Designing an antibody against a Marseillevirus DUF1553 protein

The target is a DUF1553 domain-containing protein from an unclassified Marseillevirus, possibly just one domain of it. The binder is an antibody Fv.

Target sequence: MSVEFGSFNELSRCLRSKATSELSSNVIRAVAAKFANAKITSDAEATERLKEAFRQVSYVRNTNNLSNAEQDIVAGSLFECSKTQ

Starting design: VH: QVQLKESGPGILQPSQTLSLTCSFSGFSALQRLLGVSWIRQPSGKGLEWLAHIGPDDDKSYNPSLKSRLKISKDTSNNQVFLKITSVDTADTATYYCVQGSPGYWGQGTSVTVSS VL: DIVLTQSPGSLAVSLGQRATISCRASESVTVRGLRLLHWYQQKPGQPPKLLIYRASNRASGIPDRFSGSGSRTDFTLTINPVEADDVATYYCQQDKNDTITFGAGTKLEIK

This is the structural model for those sequences.
Amino acid sequence: MSVEFGSFNELSRCLRSKATSELSSNVIRAVAAKFANAKITSDAEATERLKEAFRQVSYVRNTNNLSNAEQDIVAGSLFECSKTQ
Amino acid sequence: QVQLKESGPGILQPSQTLSLTCSFSGFSALQRLLGVSWIRQPSGKGLEWLAHIGPDDDKSYNPSLKSRLKISKDTSNNQVFLKITSVDTADTATYYCVQGSPGYWGQGTSVTVSS
Amino acid sequence: DIVLTQSPGSLAVSLGQRATISCRASESVTVRGLRLLHWYQQKPGQPPKLLIYRASNRASGIPDRFSGSGSRTDFTLTINPVEADDVATYYCQQDKNDTITFGAGTKLEIK
Repeated sequence: MSVEFGSFNELSRCLRSKATSELSSNVIRAVAAKFANAKITSDAEATERLKEAFRQVSYVRNTNNLSNAEQDIVAGSLFECSKTQ
Repeated sequence: QVQLKESGPGILQPSQTLSLTCSFSGFSALQRLLGVSWIRQPSGKGLEWLAHIGPDDDKSYNPSLKSRLKISKDTSNNQVFLKITSVDTADTATYYCVQGSPGYWGQGTSVTVSS
Repeated sequence: DIVLTQSPGSLAVSLGQRATISCRASESVTVRGLRLLHWYQQKPGQPPKLLIYRASNRASGIPDRFSGSGSRTDFTLTINPVEADDVATYYCQQDKNDTITFGAGTKLEIK
């Protein structure tokens, strides 16, 4: 089973609606950039992209690692915004 | 529609180590990357969080129990584990694994520490 | 640890009426704009079920008669109208820091 994502703009809109309105636009864009137009067919690929998204979020916010709650919000929102085949 | 199932020994004696397994069923790689917590509930009482493991293997523990807890995972088998050392009767409870924070709960597994 | 104080400990409500449950945190549970306070329903013999996440968002499949509100330290779960299926214990939970705590619970009964 593979997981697909739409365009950067489509994914960004979905993440704003699913993740919450509380996440900053910079966080949403950083996450969308790592998953836009992706087709993910393995756990290893999903893990790599998610790690990259977490690093980009930390970089954009000039902060240390995301908290457990923040990581779960990102991962859960990506799941909610994916397209399953 | 994440499905989580806890398993454990049912009954054990004081001073032993409690080993718990949380098994996931599902197909989405992203679902399996959500963090997992262990939470327990003694009969008729409230909920107590024990530990959390994130998708990048970051671990967090309840500070009052940290010296007795070890959380780990086996991503290839879709399992998360919790060990609690040196158990006593206060560790008698239903143990739940929970995917996400906040998230969805398994059915729980009953653990009795009897002297 | 952040202490969550729920009130009342129990309440009895007539069918069709409004139930209001309070959760007060010992410090603000807001991180970068996120209100990290959640509500669970637990029916006898069942695991807890997520009702409301991040103060006011209903979980999938939760009817709109359940609503959440509040900010910083003071949060409310409202059930309106109360139905027979709502007999349960309700817990608030926070995950602001990398530690998680729960309120002691509020038992809802039908009178």

The site is largely helical, centred on the target's stretch from Asn68 to Phe79 and a neighbouring helix. Binder residues are marked VH or VL, unmarked residues are the target's, and numbering runs sequentially along each chain. All structures and binding effects here are computational predictions rather than measurements. Each round mutates the best design so far and is compared with it.

Round 1. VL Arg32 forms a salt bridge with Glu70 and lies against Arg61, while VL Arg54 touches Ile73 and hydrogen-bonds to the Ala19 backbone. What does VL Arg32→Asn/VL Arg54→Trp do to binding?

Prediction: It weakens binding. No reliable pose emerges, so the cause is uncertain, though removing two positive charges may suit this acidic area poorly. The starting design stays.

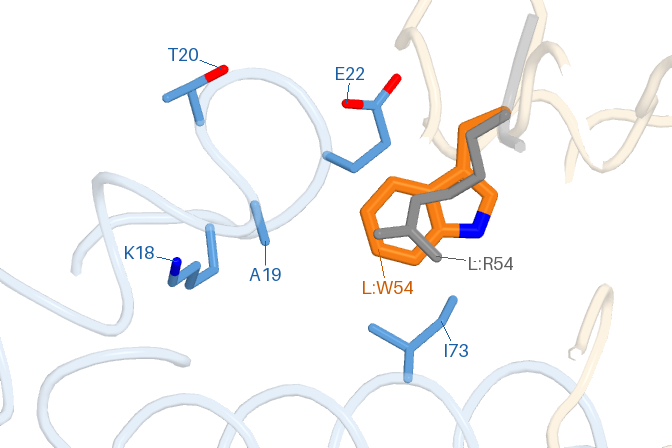
VL Arg54→Trp near Ala19, Glu22 and Ile73, with the old side chain gray, the new one orange and target residues blue. Dashes in these pictures mark polar contacts in a single prediction; the description keeps to bonds found in a majority of the models.

Round 2. VH Gly54 has no steady contact, and VH Ser60 hydrogen-bonds to Asn68. Gain, loss or no change from VH Gly54→Leu/VH Ser60→Tyr?

Prediction: Loss. The model cannot place the binder with confidence. Either larger side chain might crowd CDR-H2, and both are dropped.

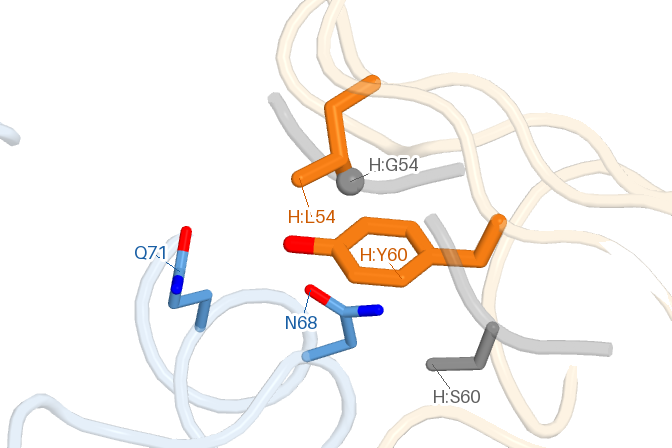
VH Gly54→Leu/VH Ser60→Tyr with Asn68 and Gln71.

Round 3. VH Asp56 grazes Phe54 and Gln71, and VL Asp95 grazes Ala69. After VH Asp56→Phe/VL Asp95→Trp, how well does this binder bind?

Prediction: Probably far better than before. VH Phe56 packs against Thr47, Leu50, Lys51 and Phe54, and VL Trp95 against Asn68, Ala69 and Asp72. The rings likely bury surface that the short, charged aspartates could not. Both are kept, and they share the credit.

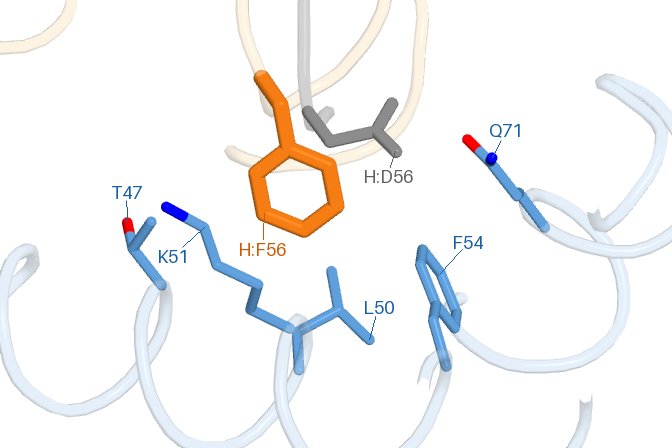
VH Asp56→Phe with Thr47, Leu50, Lys51 and Phe54.

Round 4. VL Arg32 still pairs with Glu70 beside Arg61, and VL Asp98 now only brushes Asn68. What does VL Arg32→Met/VL Asp98→Glu do to binding?

Prediction: It weakens binding greatly. VL Met32 touches Arg61 alone, VL Glu98 finds no steady partner, and VL Leu36 leaves Ala69. Lost contact with Glu70 may contribute, as may the longer acid in CDR-L3. Neither is kept.

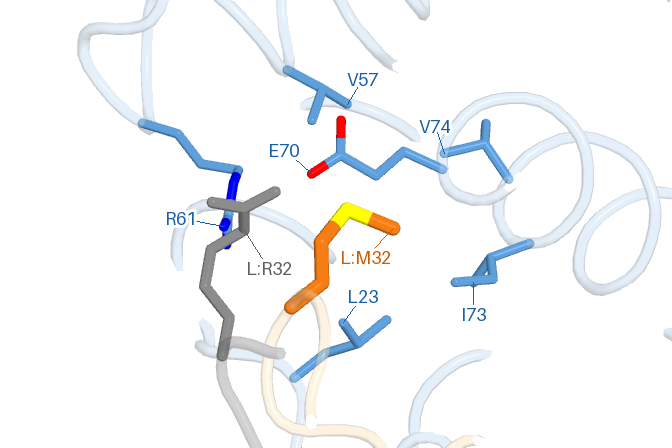
VL Arg32→Met near Arg61 and Glu70, with the old binder laid onto the new pose.

Round 5. VH Leu30 rests on Phe5, and the VH Gly35 backbone hydrogen-bonds to Asp72. Gain, loss or no change from VH Leu30→Asp/VH Gly35→Arg?

Prediction: Loss. VH Arg35 makes a salt bridge with Asp72, but VH Asp30 sits near the like-charged Glu80. The pose shifts, and VH Leu33 loses Ala46, Thr47 and Leu50. The lost nonpolar packing seems to outweigh the new ion pair, and the mutations are discarded.

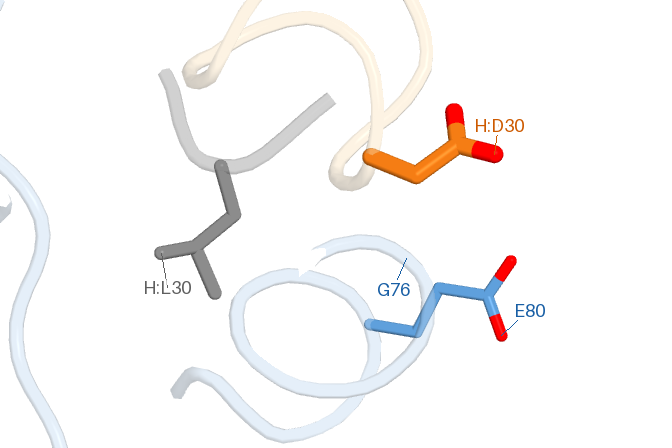
VH Leu30→Asp near Gly76 and Glu80, with the old binder laid onto the new pose.

Round 6. VH Phe27 barely reaches Met1, and VH Gly35 retains its bond to Asp72. After VH Phe27→Trp/VH Gly35→Ala, how well does this binder bind?

Prediction: Probably about as well as before. VH Trp27 makes no lasting contact, while VH Ala35 preserves the backbone bond, so a methyl group apparently fits. The round 3 design stays.

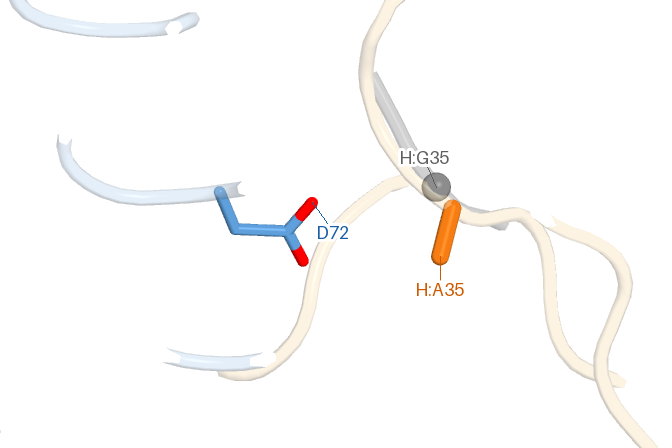
VH Gly35→Ala beside Asp72.

Round 7. VH Leu30 touches Phe5, VH Arg32 forms a salt bridge with Asp43, and VH Phe56 covers the patch around Leu50. What does VH Leu30→Asn/VH Arg32→Lys/VH Phe56→Tyr do to binding?

Prediction: It weakens binding sharply, and no dependable pose remains. Two nonpolar contacts become more polar while the salt-bridging group changes shape, so any of the three could be responsible. None is kept.

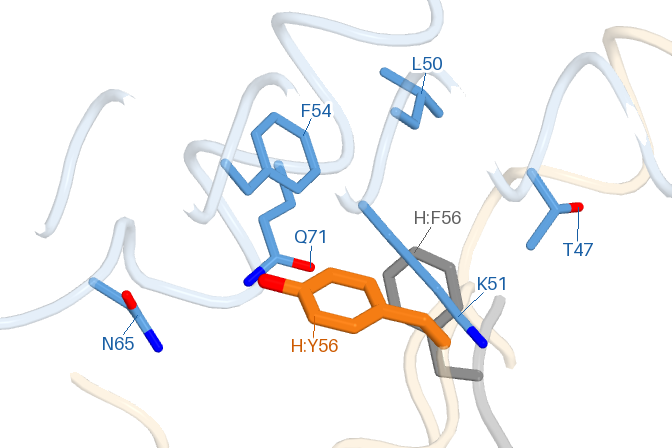
VH Phe56→Tyr with Thr47, Leu50, Lys51 and Phe54.

Round 8. VH Ala29 skims Ile40, Ser42, Asp43 and Ala46, and VH Tyr104 has no steady contact. Gain, loss or no change from VH Ala29→Phe/VH Tyr104→Met?

Prediction: Gain. VH Phe29 packs against those four residues plus Val3 and Thr41, while VH Met104 stays off the target. The ring plausibly fills space that alanine left empty, though its effect is not isolated. Both are carried forward.

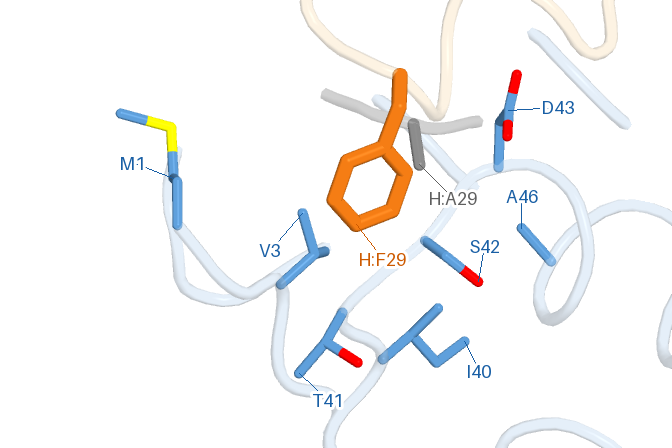
VH Ala29→Phe with Val3, Ile40, Thr41, Ser42, Asp43 and Ala46.

Round 9. VL Arg54 lies against Ala19 and Ile73, and VL Lys96 grazes Ser67. After VL Arg54→Val/VL Lys96→His, how well does this binder bind?

Prediction: Probably about as well as before. VL Val54 touches the same two residues, suggesting that packing matters more than charge there. VL His96 has no steady partner, and other contacts are traded. The round 8 design stays.

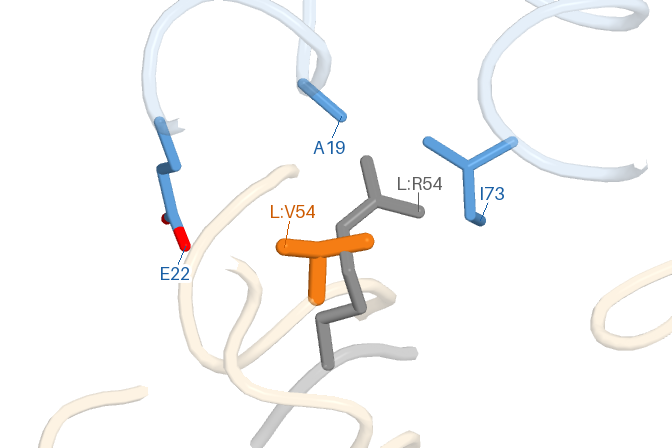
VL Arg54→Val with Ala19, Glu22 and Ile73.

Round 10. VH Gly103 has no steady contact, VL Val31 touches Glu70, and VL Asp98 brushes Asn68. What does VH Gly103→Asp/VL Val31→Glu/VL Asp98→Asn do to binding?

Prediction: It strengthens binding. VL Glu31 hydrogen-bonds to Ser67, VL Asn98 packs against Asn68 and bonds to its backbone, and VH Asp103 stays off the target. The new bonds may outweigh repulsion between VL Glu31 and Glu70. All three are kept.

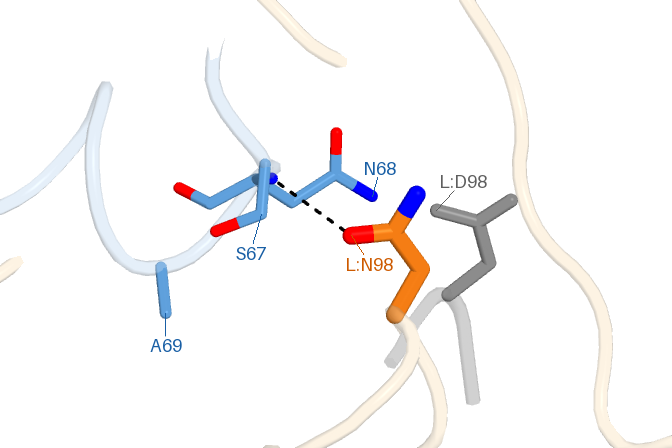
VL Asp98→Asn with Ser67, Asn68 and Ala69.

Round 11. VH Arg32 pairs with Asp43, and VL Leu36 rests on Ala69. Gain, loss or no change from VH Arg32→His/VL Leu36→Arg?

Prediction: A large loss, with no trustworthy pose. Histidine is shorter and mostly neutral, so it may lose the salt bridge, while arginine may fit poorly against a small nonpolar residue. Both are dropped.

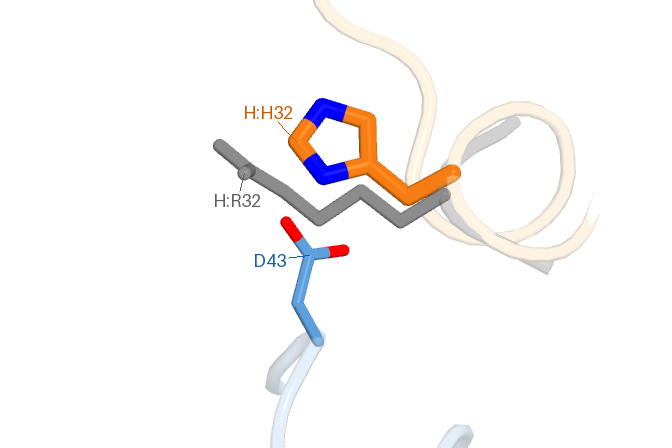
VH Arg32→His beside Asp43.

Round 12. VH Asp58 lightly touches Asn68 and Gln71, and VL Arg32 pairs with Glu70 beside Arg61. After VH Asp58→Gln/VL Arg32→His, how well does this binder bind?

Prediction: Probably about as well as before. VH Gln58 hydrogen-bonds to Gln71, and VL His32 packs against both Arg61 and Glu70, unlike the methionine of round 4. The salt bridge thus seems replaceable, perhaps offset by the new bond or by less repulsion from Arg61. The round 10 design stays.

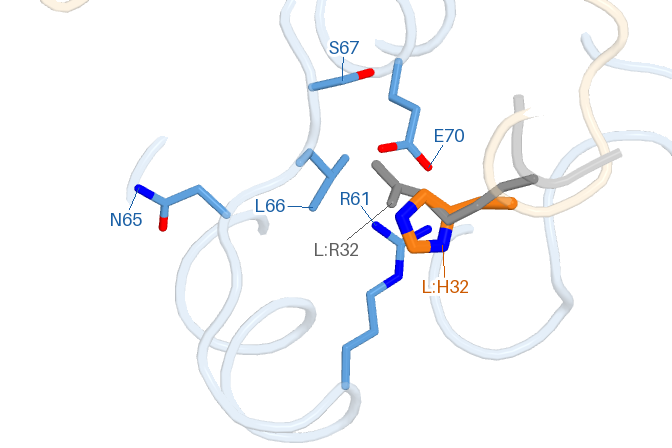
VL Arg32→His with Arg61 and Glu70.

Round 13. VH Phe56 covers Thr47, Leu50, Lys51 and Phe54, and VL Glu31 bonds to Ser67. What does VH Phe56→Glu/VL Glu31→Met do to binding?

Prediction: It weakens binding. VH Glu56 retains only Lys51 and Phe54, and VL Met31 touches Ser67 and Glu70 without the hydrogen bond. Thinner nonpolar packing and the missing bond probably both count, and neither mutation is kept.

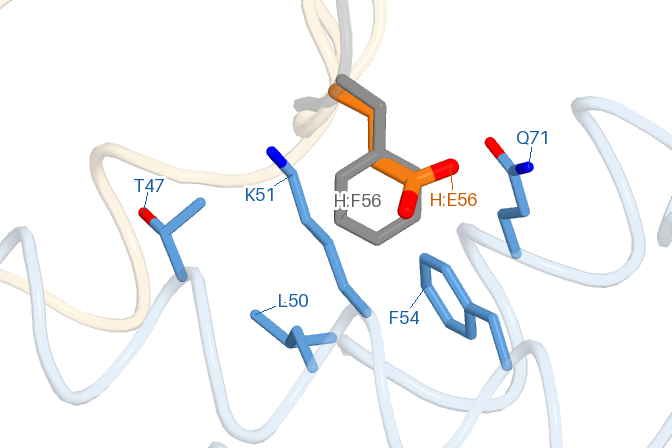
VH Phe56→Glu with Thr47, Leu50, Lys51 and Phe54.

Round 14. VH Ser28 grazes Phe79, VH Phe29 contacts Val3 and Thr41 through Asp43, and VH Gly100 grazes Asp72. Gain, loss or no change from VH Ser28→Ile/VH Phe29→Trp/VH Gly100→Gln?

Prediction: Loss. VH Trp29 packs broadly and hydrogen-bonds to Asp43, but the other two add no contacts. VH Gly35 loses its bond to Asp72, and VL Arg54 leaves Ala19. The added bulk may unseat neighbouring loops, and all three are discarded.

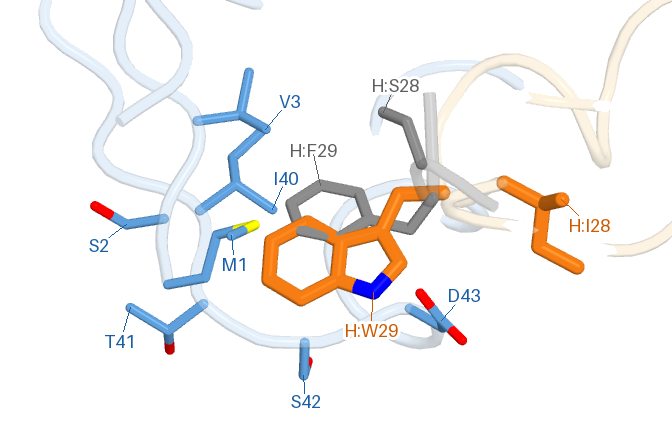
VH Ser28→Ile/VH Phe29→Trp near Val3, Ile40, Thr41 and Asp43.

Round 15. VH Ser101 brushes Asp72 and Gly76, VH Pro102 brushes Glu80, and VL Leu34 packs against Glu22, Leu23 and Ile73. After VH Ser101→Asn/VH Pro102→Ala/VL Leu34→Gln, how well does this binder bind?

Prediction: Probably much less well than before. VL Gln34 bonds to the Glu22 backbone but loses Leu23, VL Arg54 leaves Ala19, and CDR-H3 gains nothing. A polar group may suit this nonpolar spot poorly, and removing proline may loosen CDR-H3. None is kept.

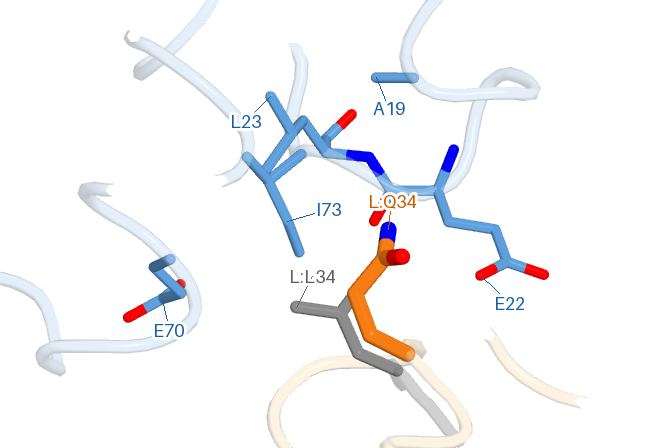
VL Leu34→Gln with Glu22, Leu23 and Ile73.

The best design overall comes from round 10 and carries VH Ala29→Phe/VH Asp56→Phe/VH Gly103→Asp/VH Tyr104→Met and VL Val31→Glu/VL Asp95→Trp/VL Asp98→Asn. It is predicted to bind far better than the start, with moderate confidence in the modelled interface.

Final design: VH: QVQLKESGPGILQPSQTLSLTCSFSGFSFLQRLLGVSWIRQPSGKGLEWLAHIGPFDDKSYNPSLKSRLKISKDTSNNQVFLKITSVDTADTATYYCVQGSPDMWGQGTSVTVSS VL: DIVLTQSPGSLAVSLGQRATISCRASESVTERGLRLLHWYQQKPGQPPKLLIYRASNRASGIPDRFSGSGSRTDFTLTINPVEADDVATYYCQQWKNNTITFGAGTKLEIK

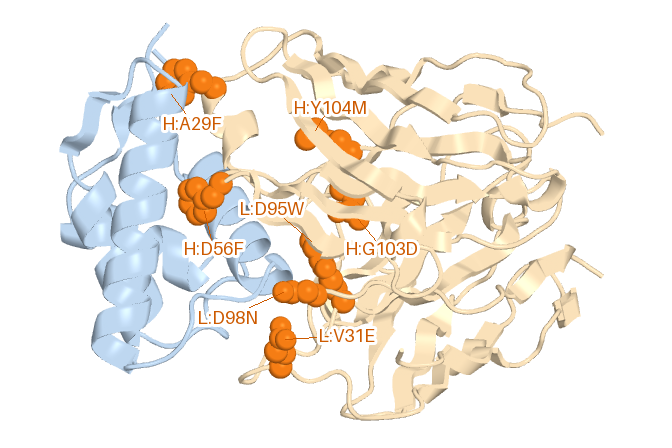
The final complex, with the target pale blue, the binder pale orange and side chains that differ from the start as orange spheres.

What does this target want from a binder? Since mutations always came in groups, each position's role is an inference. The predictions favor aromatic rings at three places: VH Phe56 over Leu50 and Phe54, VH Phe29 between Val3 and Asp43, and VL Trp95 against Asn68, Ala69 and Asp72. Around these they favor leucines at VH 30, VH 33, VL 34 and VL 36, and arginine at VH 32 to pair with Asp43.

They also favor hydrogen-bond partners for Ser67 and Asn68, supplied by VL Glu31, VL Asn98 and VH Ser60, and a small residue at VH 35 whose backbone reaches Asp72. There is latitude at VL 54, with arginine or valine, and at VL 32, with arginine or histidine. They disfavor polar replacements on the nonpolar patches, extra bulk at VH 54 and VH 60 together, and new hydrogen bonds or salt bridges that come at the cost of established contacts.